# A nanobody against a Bacillota single-stranded DNA-binding protein

The starting design was a nanobody that sat against a short helix and the neighboring loops of a single-stranded DNA-binding protein from Bacillota. All structures and outcomes here were computed, and none was confirmed by experiment.

Target sequence: MLNKFMVAGRLTADPEIQTKGESRLCKFTIACDRPKRKGEENPETDFFTCTAWNRNADVIVDWFGKGDMVTLVGAVHINRYEKDGQKRSSTEVKVEEIHFNGGKKRENTATTANSYENPYAGTEDDPLF

Starting nanobody: QVQLQESGGGLVQAGGSLRLSCTASGRTFSSYPIGWFRQAPGKEREFVATVGKSGYTSDYADSVKGRFTISRDNAKNTVYLQMNSLKPEDTAVYYCAAASYGRPIRPEEADYWGQGTQVTVSS

Folding the sequences together gives this model.
């Protein structure tokens, strides 16, 4: 079945690689601004949790850092599980392709750092019910 | 900001080997992808090789694939270019470069440059 997701956004933190058995994993979040509405000072921002494995993890960690723009093609995975007797779900983008945009970081690094932080880091996933 | 210094250049006969080093001063060498470029007299500066921040991935110009190897040692703030099976066509000034973003494949993508080291390959 077709499951394709394409997004461009900026990394919210410097990516790190983890070893999972014989595999390498990089879990990272990108921030994607929506179009600014009339009268708004700042656009709404969507945050996408992404997972990259093996070579894709290597590429993310080696060439991208906090605030860098990346373009991804992948599949959306919705994982179901139970925690403390409650059914939960989490949504992630499994990275299949990584594209470089060639753009530099934004000039205002202080504002850029704050704008890219994921305000939902450490929150629980959505309930299924 | 980072300062880069190349070393290891010199005169070598064709078929020989040379190892270039790029040593950085500054706080965050491991935050930069690093590239090697070269410039022969009367020619534009051209890409040779690049390595990512942690050394997991690298890329090479077609003219040097299989002969040159780039590597890095972040504990020593140093990137190496091992050059084997050298040809007279490899004669150039070799420059180390650091990028703040992306891969330093084109000269305009690099933000910091070393002074260069001369490599001369005699027949």
């Amino acid at each position: 079945m077709l499951n394709k997701f394409m997004v461009a956004g900026r990394l919210t933190a410097d990516p790190e690689i983890q070893t999972k058995g014989e595999s390498r994993l990089c879990k990272f979040t990108i921030a994607c601004d929506r179009p600014k509405r009339k009268g708004e000072e700042n656009p709404e921002t969507d945050f996408f949790t992404c997972t990259a494995w093996n070579r894709n993890a290597d590429v993310i960690v080696d060439w991208f850092g906090k605030g860098d723009m990346v373009t991804l093609v992948g599949a959306v995975h919705i994982n179901r599980y139970e925690k403390d007797g409650q059914k939960r779900s989490s949504t992630e983008v499994k990275v299949e392709e990584i594209h470089f945009n060639g753009g530099k970081k934004r000039e205002n690094t202080a504002t850029t750092a704050n704008s890219y932080e994921n305000p939902y880091a450490g929150t629980e996933d959505d309930p299924l019910f | 900001q980072v300062q880069l210094q190349e070393s290891g250049g010199g005169l070598v006969q064709a078929g020989g080997s040379l190892r270039l080093s790029c040593t950085a001063s500054g706080r965050t060498f491991s935050s930069y992808p690093i590239g090697w470029f070269r410039q022969a007299p009367g020619k534009e500066r051209e890409f040779v090789a690049t390595v990512g921040k942690s050394g997991y991935t690298s890329d090479y110009a077609d003219s040097v694939k299989g002969r040159f190897t780039i590597s890095r040692d972040n504990a020593k703030n140093t990137v190496y270019l091992q050059m084997n099976s050298l040809k007279p066509e490899d004669t150039a000034v070799y420059y180390c470069a650091a990028a703040s973003y992306g891969r330093p494949i084109r000269p305009e993508e690099a933000d910091y440059w070393g002074q260069g080291t001369q490599v001369t390959v005699s027949s």

Numbering runs sequentially along each chain, not by an antibody scheme, and residues are the nanobody's unless identified as the target's.

CDR2 wrapped around target Asp62, with every residue from Lys53 to Thr57 hydrogen-bonding to it through the backbone. Pro33, Thr50, Thr57 and Arg103 gathered around target Trp63. In CDR3, Tyr101 lay against target Asp68 and the target loop around Gly103, while Asp111 formed a salt bridge with target Lys104.

## Design 1

The first change was leucine in place of Gly55, whose backbone hydrogen-bonded to target Asp62. The result was a large predicted loss. No reliable binding pose emerged, perhaps because this tight turn had no room for a bulky side chain.

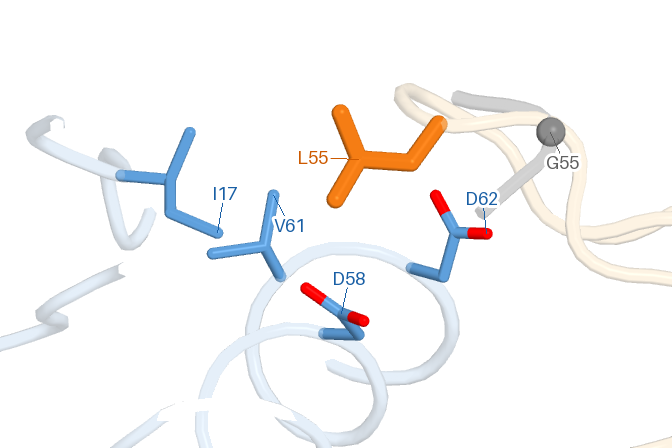
Leucine (orange) in place of Gly55 (gray), with target Ile17, Asp58, Val61 and Asp62 in blue. Dashes in these pictures mark polar contacts in a single prediction; the text goes by what most predictions agree on, which may be fewer bonds.

## Design 2

This design put methionine in place of Gly52 and tyrosine in place of Lys53. The glycine had grazed target Asp62 and Trp63, and the lysine had hydrogen-bonded to the backbones of target Asp62 and Phe64. The pair was computed to be strongly unfavorable. The nanobody could not be placed with confidence, and neither change could be blamed separately.

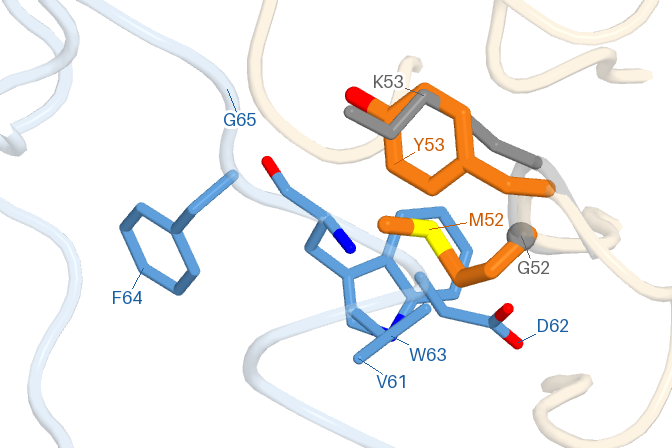
Methionine and tyrosine in place of Gly52 and Lys53, laid onto the earlier pose beside target Asp62, Trp63 and Phe64.

## Design 3

Next came arginine in place of Lys53, the residue bonded to target Asp62 and Phe64. The prediction was essentially unchanged, and lysine stayed. Arginine kept those bonds, packed against target Phe64 and reached target Asp68 in a salt bridge, but the extra contacts brought no evident advantage.

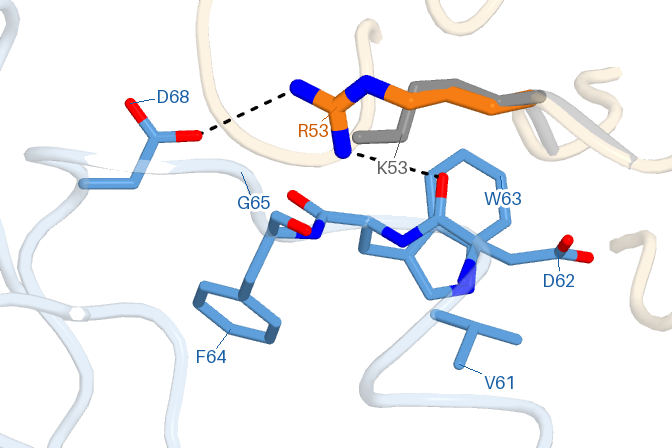
Arginine in place of Lys53, with target Asp62, Trp63, Phe64 and Asp68.

## Design 4

Isoleucine went in place of Ser100, which had only brushed target Lys105. This was computed to be neutral and was not kept. The isoleucine found no lasting partner, suggesting that its hydrophobic surface went unused.

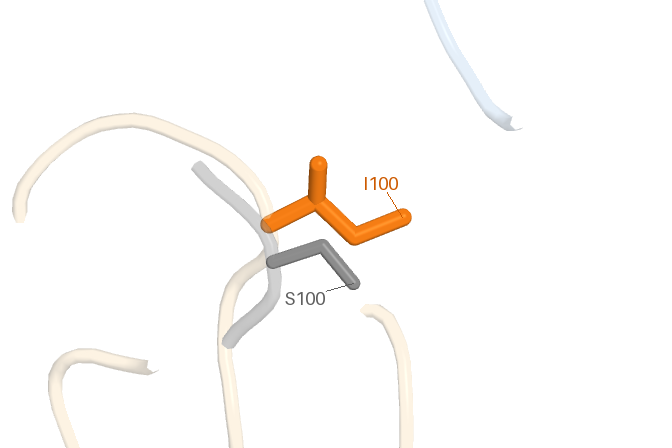
Isoleucine in place of Ser100, with no target residue near enough to show.

## Design 5

Three changes came together: lysine in place of Gly52, phenylalanine in place of Lys53 and methionine in place of Tyr56. All three original residues bordered target Asp62, and the tyrosine also rested on target Ile17 and Asp58. A large predicted loss followed. With no trustworthy pose to inspect, disruption of the CDR2 turn was only a plausible explanation.

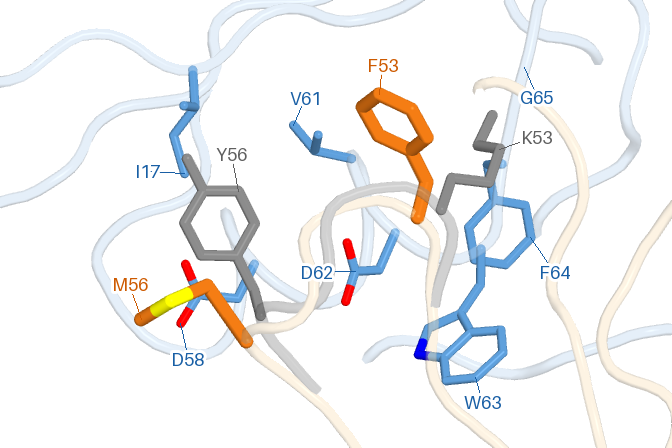
Phenylalanine and methionine in place of Lys53 and Tyr56, overlaid on the earlier pose near target Ile17, Asp58, Asp62 and Phe64.

## Design 6

The sole change was alanine in place of Gly52, which lightly touched target Asp62 and Trp63. It was computed to be strongly unfavorable. One added methyl group left the pose uncertain, so this position probably needed glycine's small size or backbone freedom. Losing that glycine could also account for designs 2 and 5.

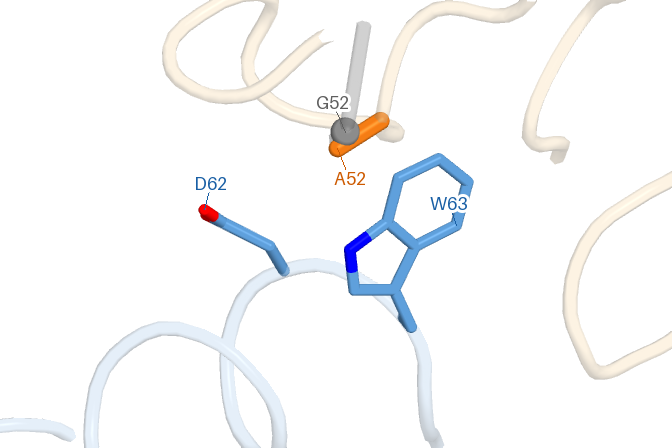
Alanine in place of Gly52, with target Asp62 and Trp63.

## Design 7

Still on the starting sequence, this design put isoleucine in place of Thr57 and asparagine in place of Ser100. The threonine had packed against target Asp58, Val59 and Trp63 and hydrogen-bonded through its hydroxyl to target Asp62 and Trp63; the serine had skimmed target Lys105. The pair gave a predicted gain and became the best design so far.

Ile57 gave up the hydroxyl's bonds but kept its backbone bond and extended its packing to target Arg55. Asn100 scarcely reached target Asp68. Elsewhere, Tyr101 picked up target Phe64, and Thr50 drew away from target Trp63. Better nonpolar coverage of the helix seemed the likeliest reason, although neither change was tested alone.

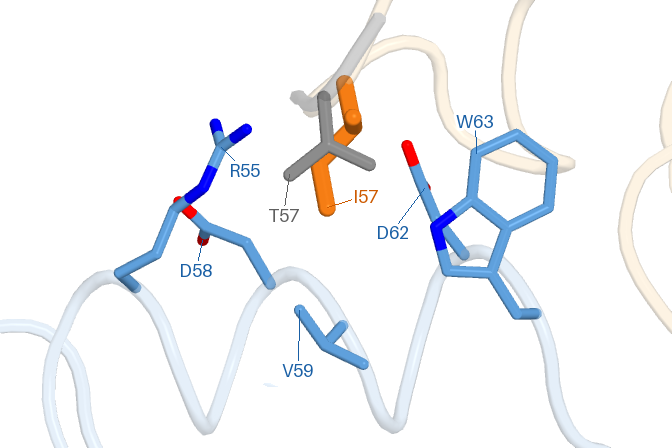
Isoleucine in place of Thr57, with target Arg55, Asp58, Val59, Asp62 and Trp63.

## Design 8

This design carried tyrosine in place of Ser54, aspartate in place of Tyr56 and alanine in place of Tyr101. Ser54 had bonded to target Asp62, Tyr56 had covered target Ile17, Asp58, Val61 and Asp62, and Tyr101 had lain against target Phe64, Asp68, Gly102 and Gly103. The predicted loss was large, and no dependable pose remained. Removing two packed rings while bringing a carboxylate toward an acidic helix could explain it.

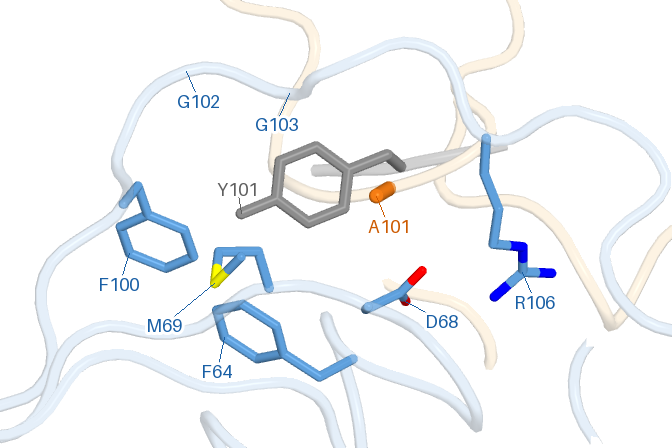
Alanine in place of Tyr101, with target Phe64, Asp68, Met69, Gly102 and Gly103.

## Design 9

Tyrosine in place of Ser54 was now combined with glycine in place of Arg103 and arginine in place of Ile105. Ser54 had bonded to target Asp62, Arg103 had leaned on target Trp63 and Phe100, and Ile105 had no stable contact. The computed outcome was level, so design 7 stood. Tyr54 added packing against target Val61, while Gly103 and Arg105 merely grazed target Trp63. New packing may have offset what was lost, or neither contact mattered much.

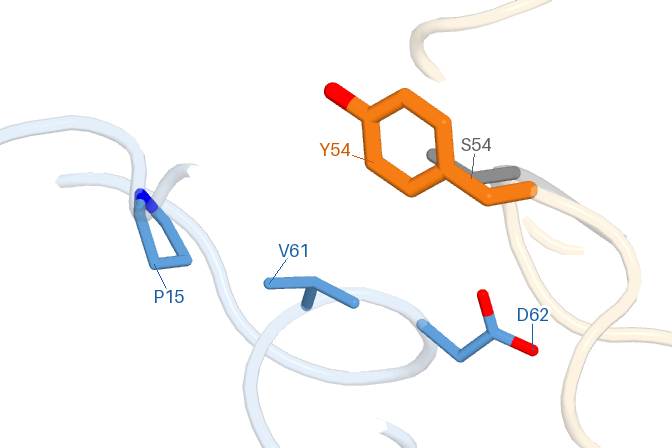
Tyrosine in place of Ser54, with target Pro15, Val61 and Asp62.

## Design 10

The changes were alanine in place of Gly55, lysine in place of Ile57 and glutamine in place of Asp111. The glycine had bonded to target Asp62, the isoleucine had lain along the helix, and the aspartate had paired with target Lys104. The combination was computed to be unfavorable. Ala55 kept the backbone bond, but Lys57 brought a positive charge near target Arg55, and Gln111 lost the salt bridge. Either electrostatic cost could have contributed, as could strain at Ala55.

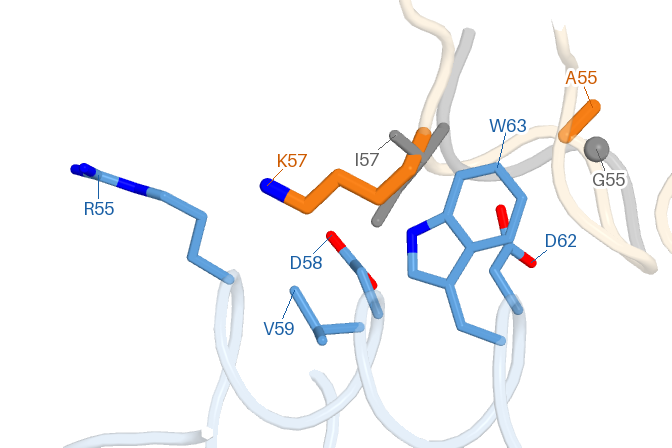
Lysine and alanine in place of Ile57 and Gly55, with target Arg55, Asp58, Val59, Asp62 and Trp63.

## Design 11

Arginine went in place of Ser54, beside target Asp62, and tryptophan in place of Tyr101, which had hydrogen-bonded to the backbones of target Met69 and Gly102. This brought a predicted loss. Arg54 reached target Pro15 and Val61. Trp101 still packed against target Phe64 and Asp68 but traded the tyrosine's hydrogen bonds for one from its own backbone to target Lys104. The site may have preferred a ring bearing a hydroxyl, though the arginine's share was unknown.

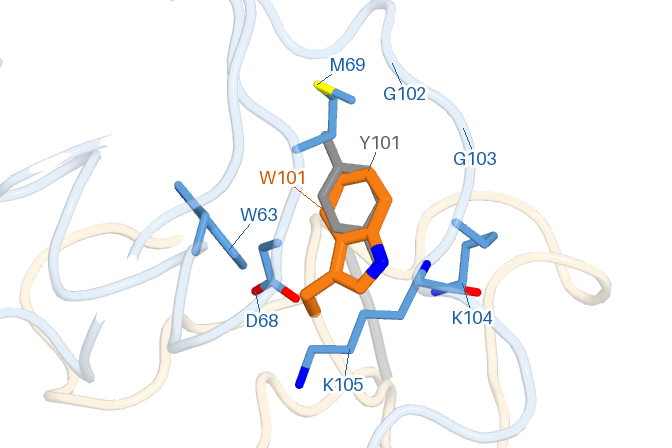
Tryptophan in place of Tyr101, with target Asp68, Met69, Gly102 and Lys104.

## Design 12

This design put tryptophan in place of Tyr56, which sat against target Ile17 and the helix, and valine in place of Pro104, which brushed target Trp63. It was computed to be strongly unfavorable. Trp56 reached target Arg24 but left target Val61, Gly55 lost its bond to target Asp62, and Val104 made no consistent contact. The larger ring may have displaced the CDR2 turn, although the valine could not be ruled out.

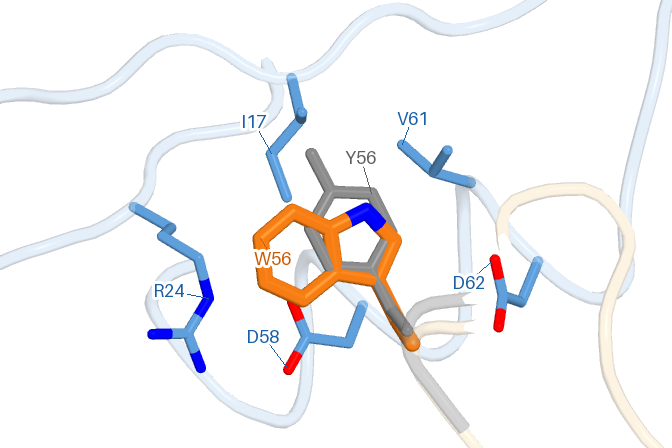
Tryptophan in place of Tyr56, with target Ile17, Arg24, Asp58, Val61 and Asp62.

## Design 13

Arginine in place of Lys53 was joined by lysine in place of Ser54 and arginine in place of Ile105. Lys53 and Ser54 had both held target Asp62, whereas Ile105 had no regular partner. A predicted gain made this the best design so far, and all three changes were carried forward.

Arg53 packed against target Phe64 and formed a salt bridge with target Asp68, though it approached the like charge of target Lys105. Lys54 rested on target Val61, and Arg105 made no lasting contact. Extra positive charge near the acidic helix may have helped. However, Arg53 alone had been neutral, and designs 9 and 11 had reached target Val61 from position 54 without a gain, so no single contact earned the credit.

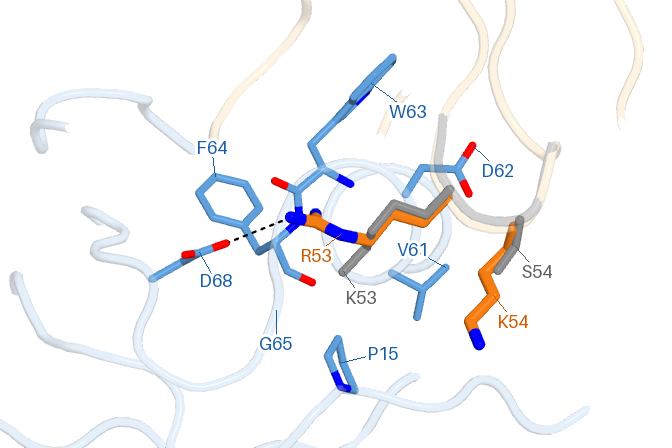
Arginine and lysine in place of Lys53 and Ser54, with target Val61, Asp62, Phe64 and Asp68.

## Design 14

This design had valine in place of Gly52 and serine in place of both Asn100 and Asp111. The glycine had lightly touched target Asp62 and Trp63, the asparagine had skimmed target Asp68 and Lys105, and the aspartate had paired with target Lys104. The outcome was a large predicted loss, with no credible pose. Given design 6, replacing the glycine was probably enough to cause it.

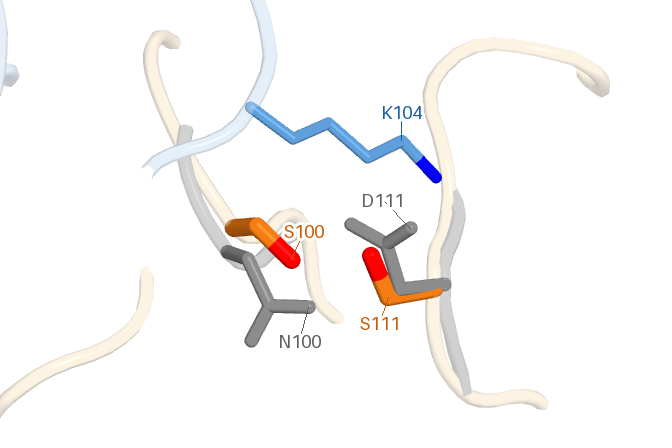
Serines in place of Asn100 and Asp111, superimposed on the earlier pose with target Lys104.

## Design 15

Leucine went in place of Pro104, which made glancing contact with target Trp63. The change was computed to be favorable and was kept. Leu104 had no persistent target partner, so the contacts did not explain the gain. Removing proline's backbone constraint may have let CDR3 settle differently.

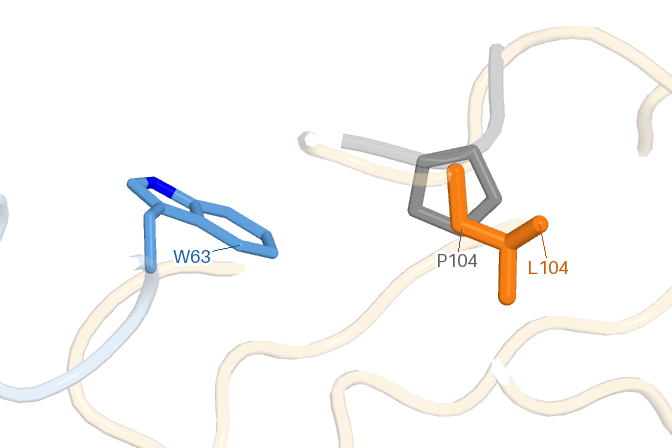
Leucine in place of Pro104, with target Trp63.

## The final design

Design 15 was the best overall, a large predicted gain over the start with a confidently modelled interface. It carried Arg53, Lys54, Ile57, Asn100, Leu104 and Arg105.

Final nanobody: QVQLQESGGGLVQAGGSLRLSCTASGRTFSSYPIGWFRQAPGKEREFVATVGRKGYISDYADSVKGRFTISRDNAKNTVYLQMNSLKPEDTAVYYCAAANYGRLRRPEEADYWGQGTQVTVSS

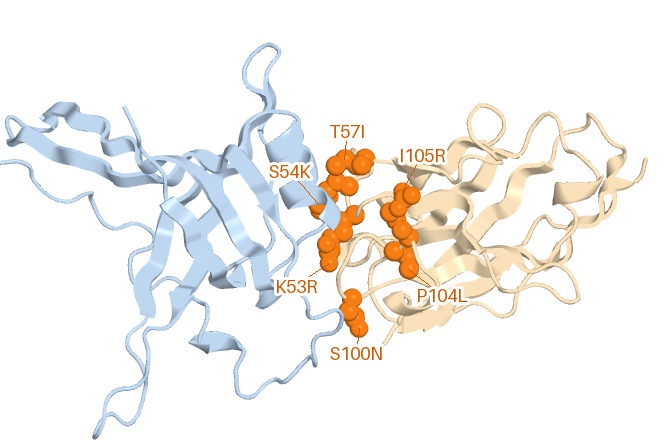
The final complex, with the target in pale blue, the nanobody in pale orange and side chains that differ from the start as orange spheres.

## What this target wants from a binder

The predictions favored a CDR2 turn whose backbone, from position 53 to 57, gripped target Asp62. The preferred side chains were a long basic one at 53, tyrosine at 56 against target Ile17 and Val61, and nonpolar isoleucine at 57 over target Val59 and Trp63. Position 54 was more tolerant, accepting serine, tyrosine or lysine. Pro33 and Arg103 also covered target Trp63, though the arginine was dispensable in one combination.

In CDR3, the predictions favored tyrosine at 101, packed against target Phe64 and Asp68 and bonded to the backbone of target Met69. They also favored leucine over proline at 104, and retained an acid at 111 facing the target's lysines (Lys104 at first, Lys105 in the end).

The clearest things to avoid were any replacement of Gly52 and bulk at Gly55. On the weaker evidence of combined changes, the predictions also disfavored replacing Tyr56 or Tyr101, neutralizing Asp111, or putting a positive charge at position 57 beside target Arg55.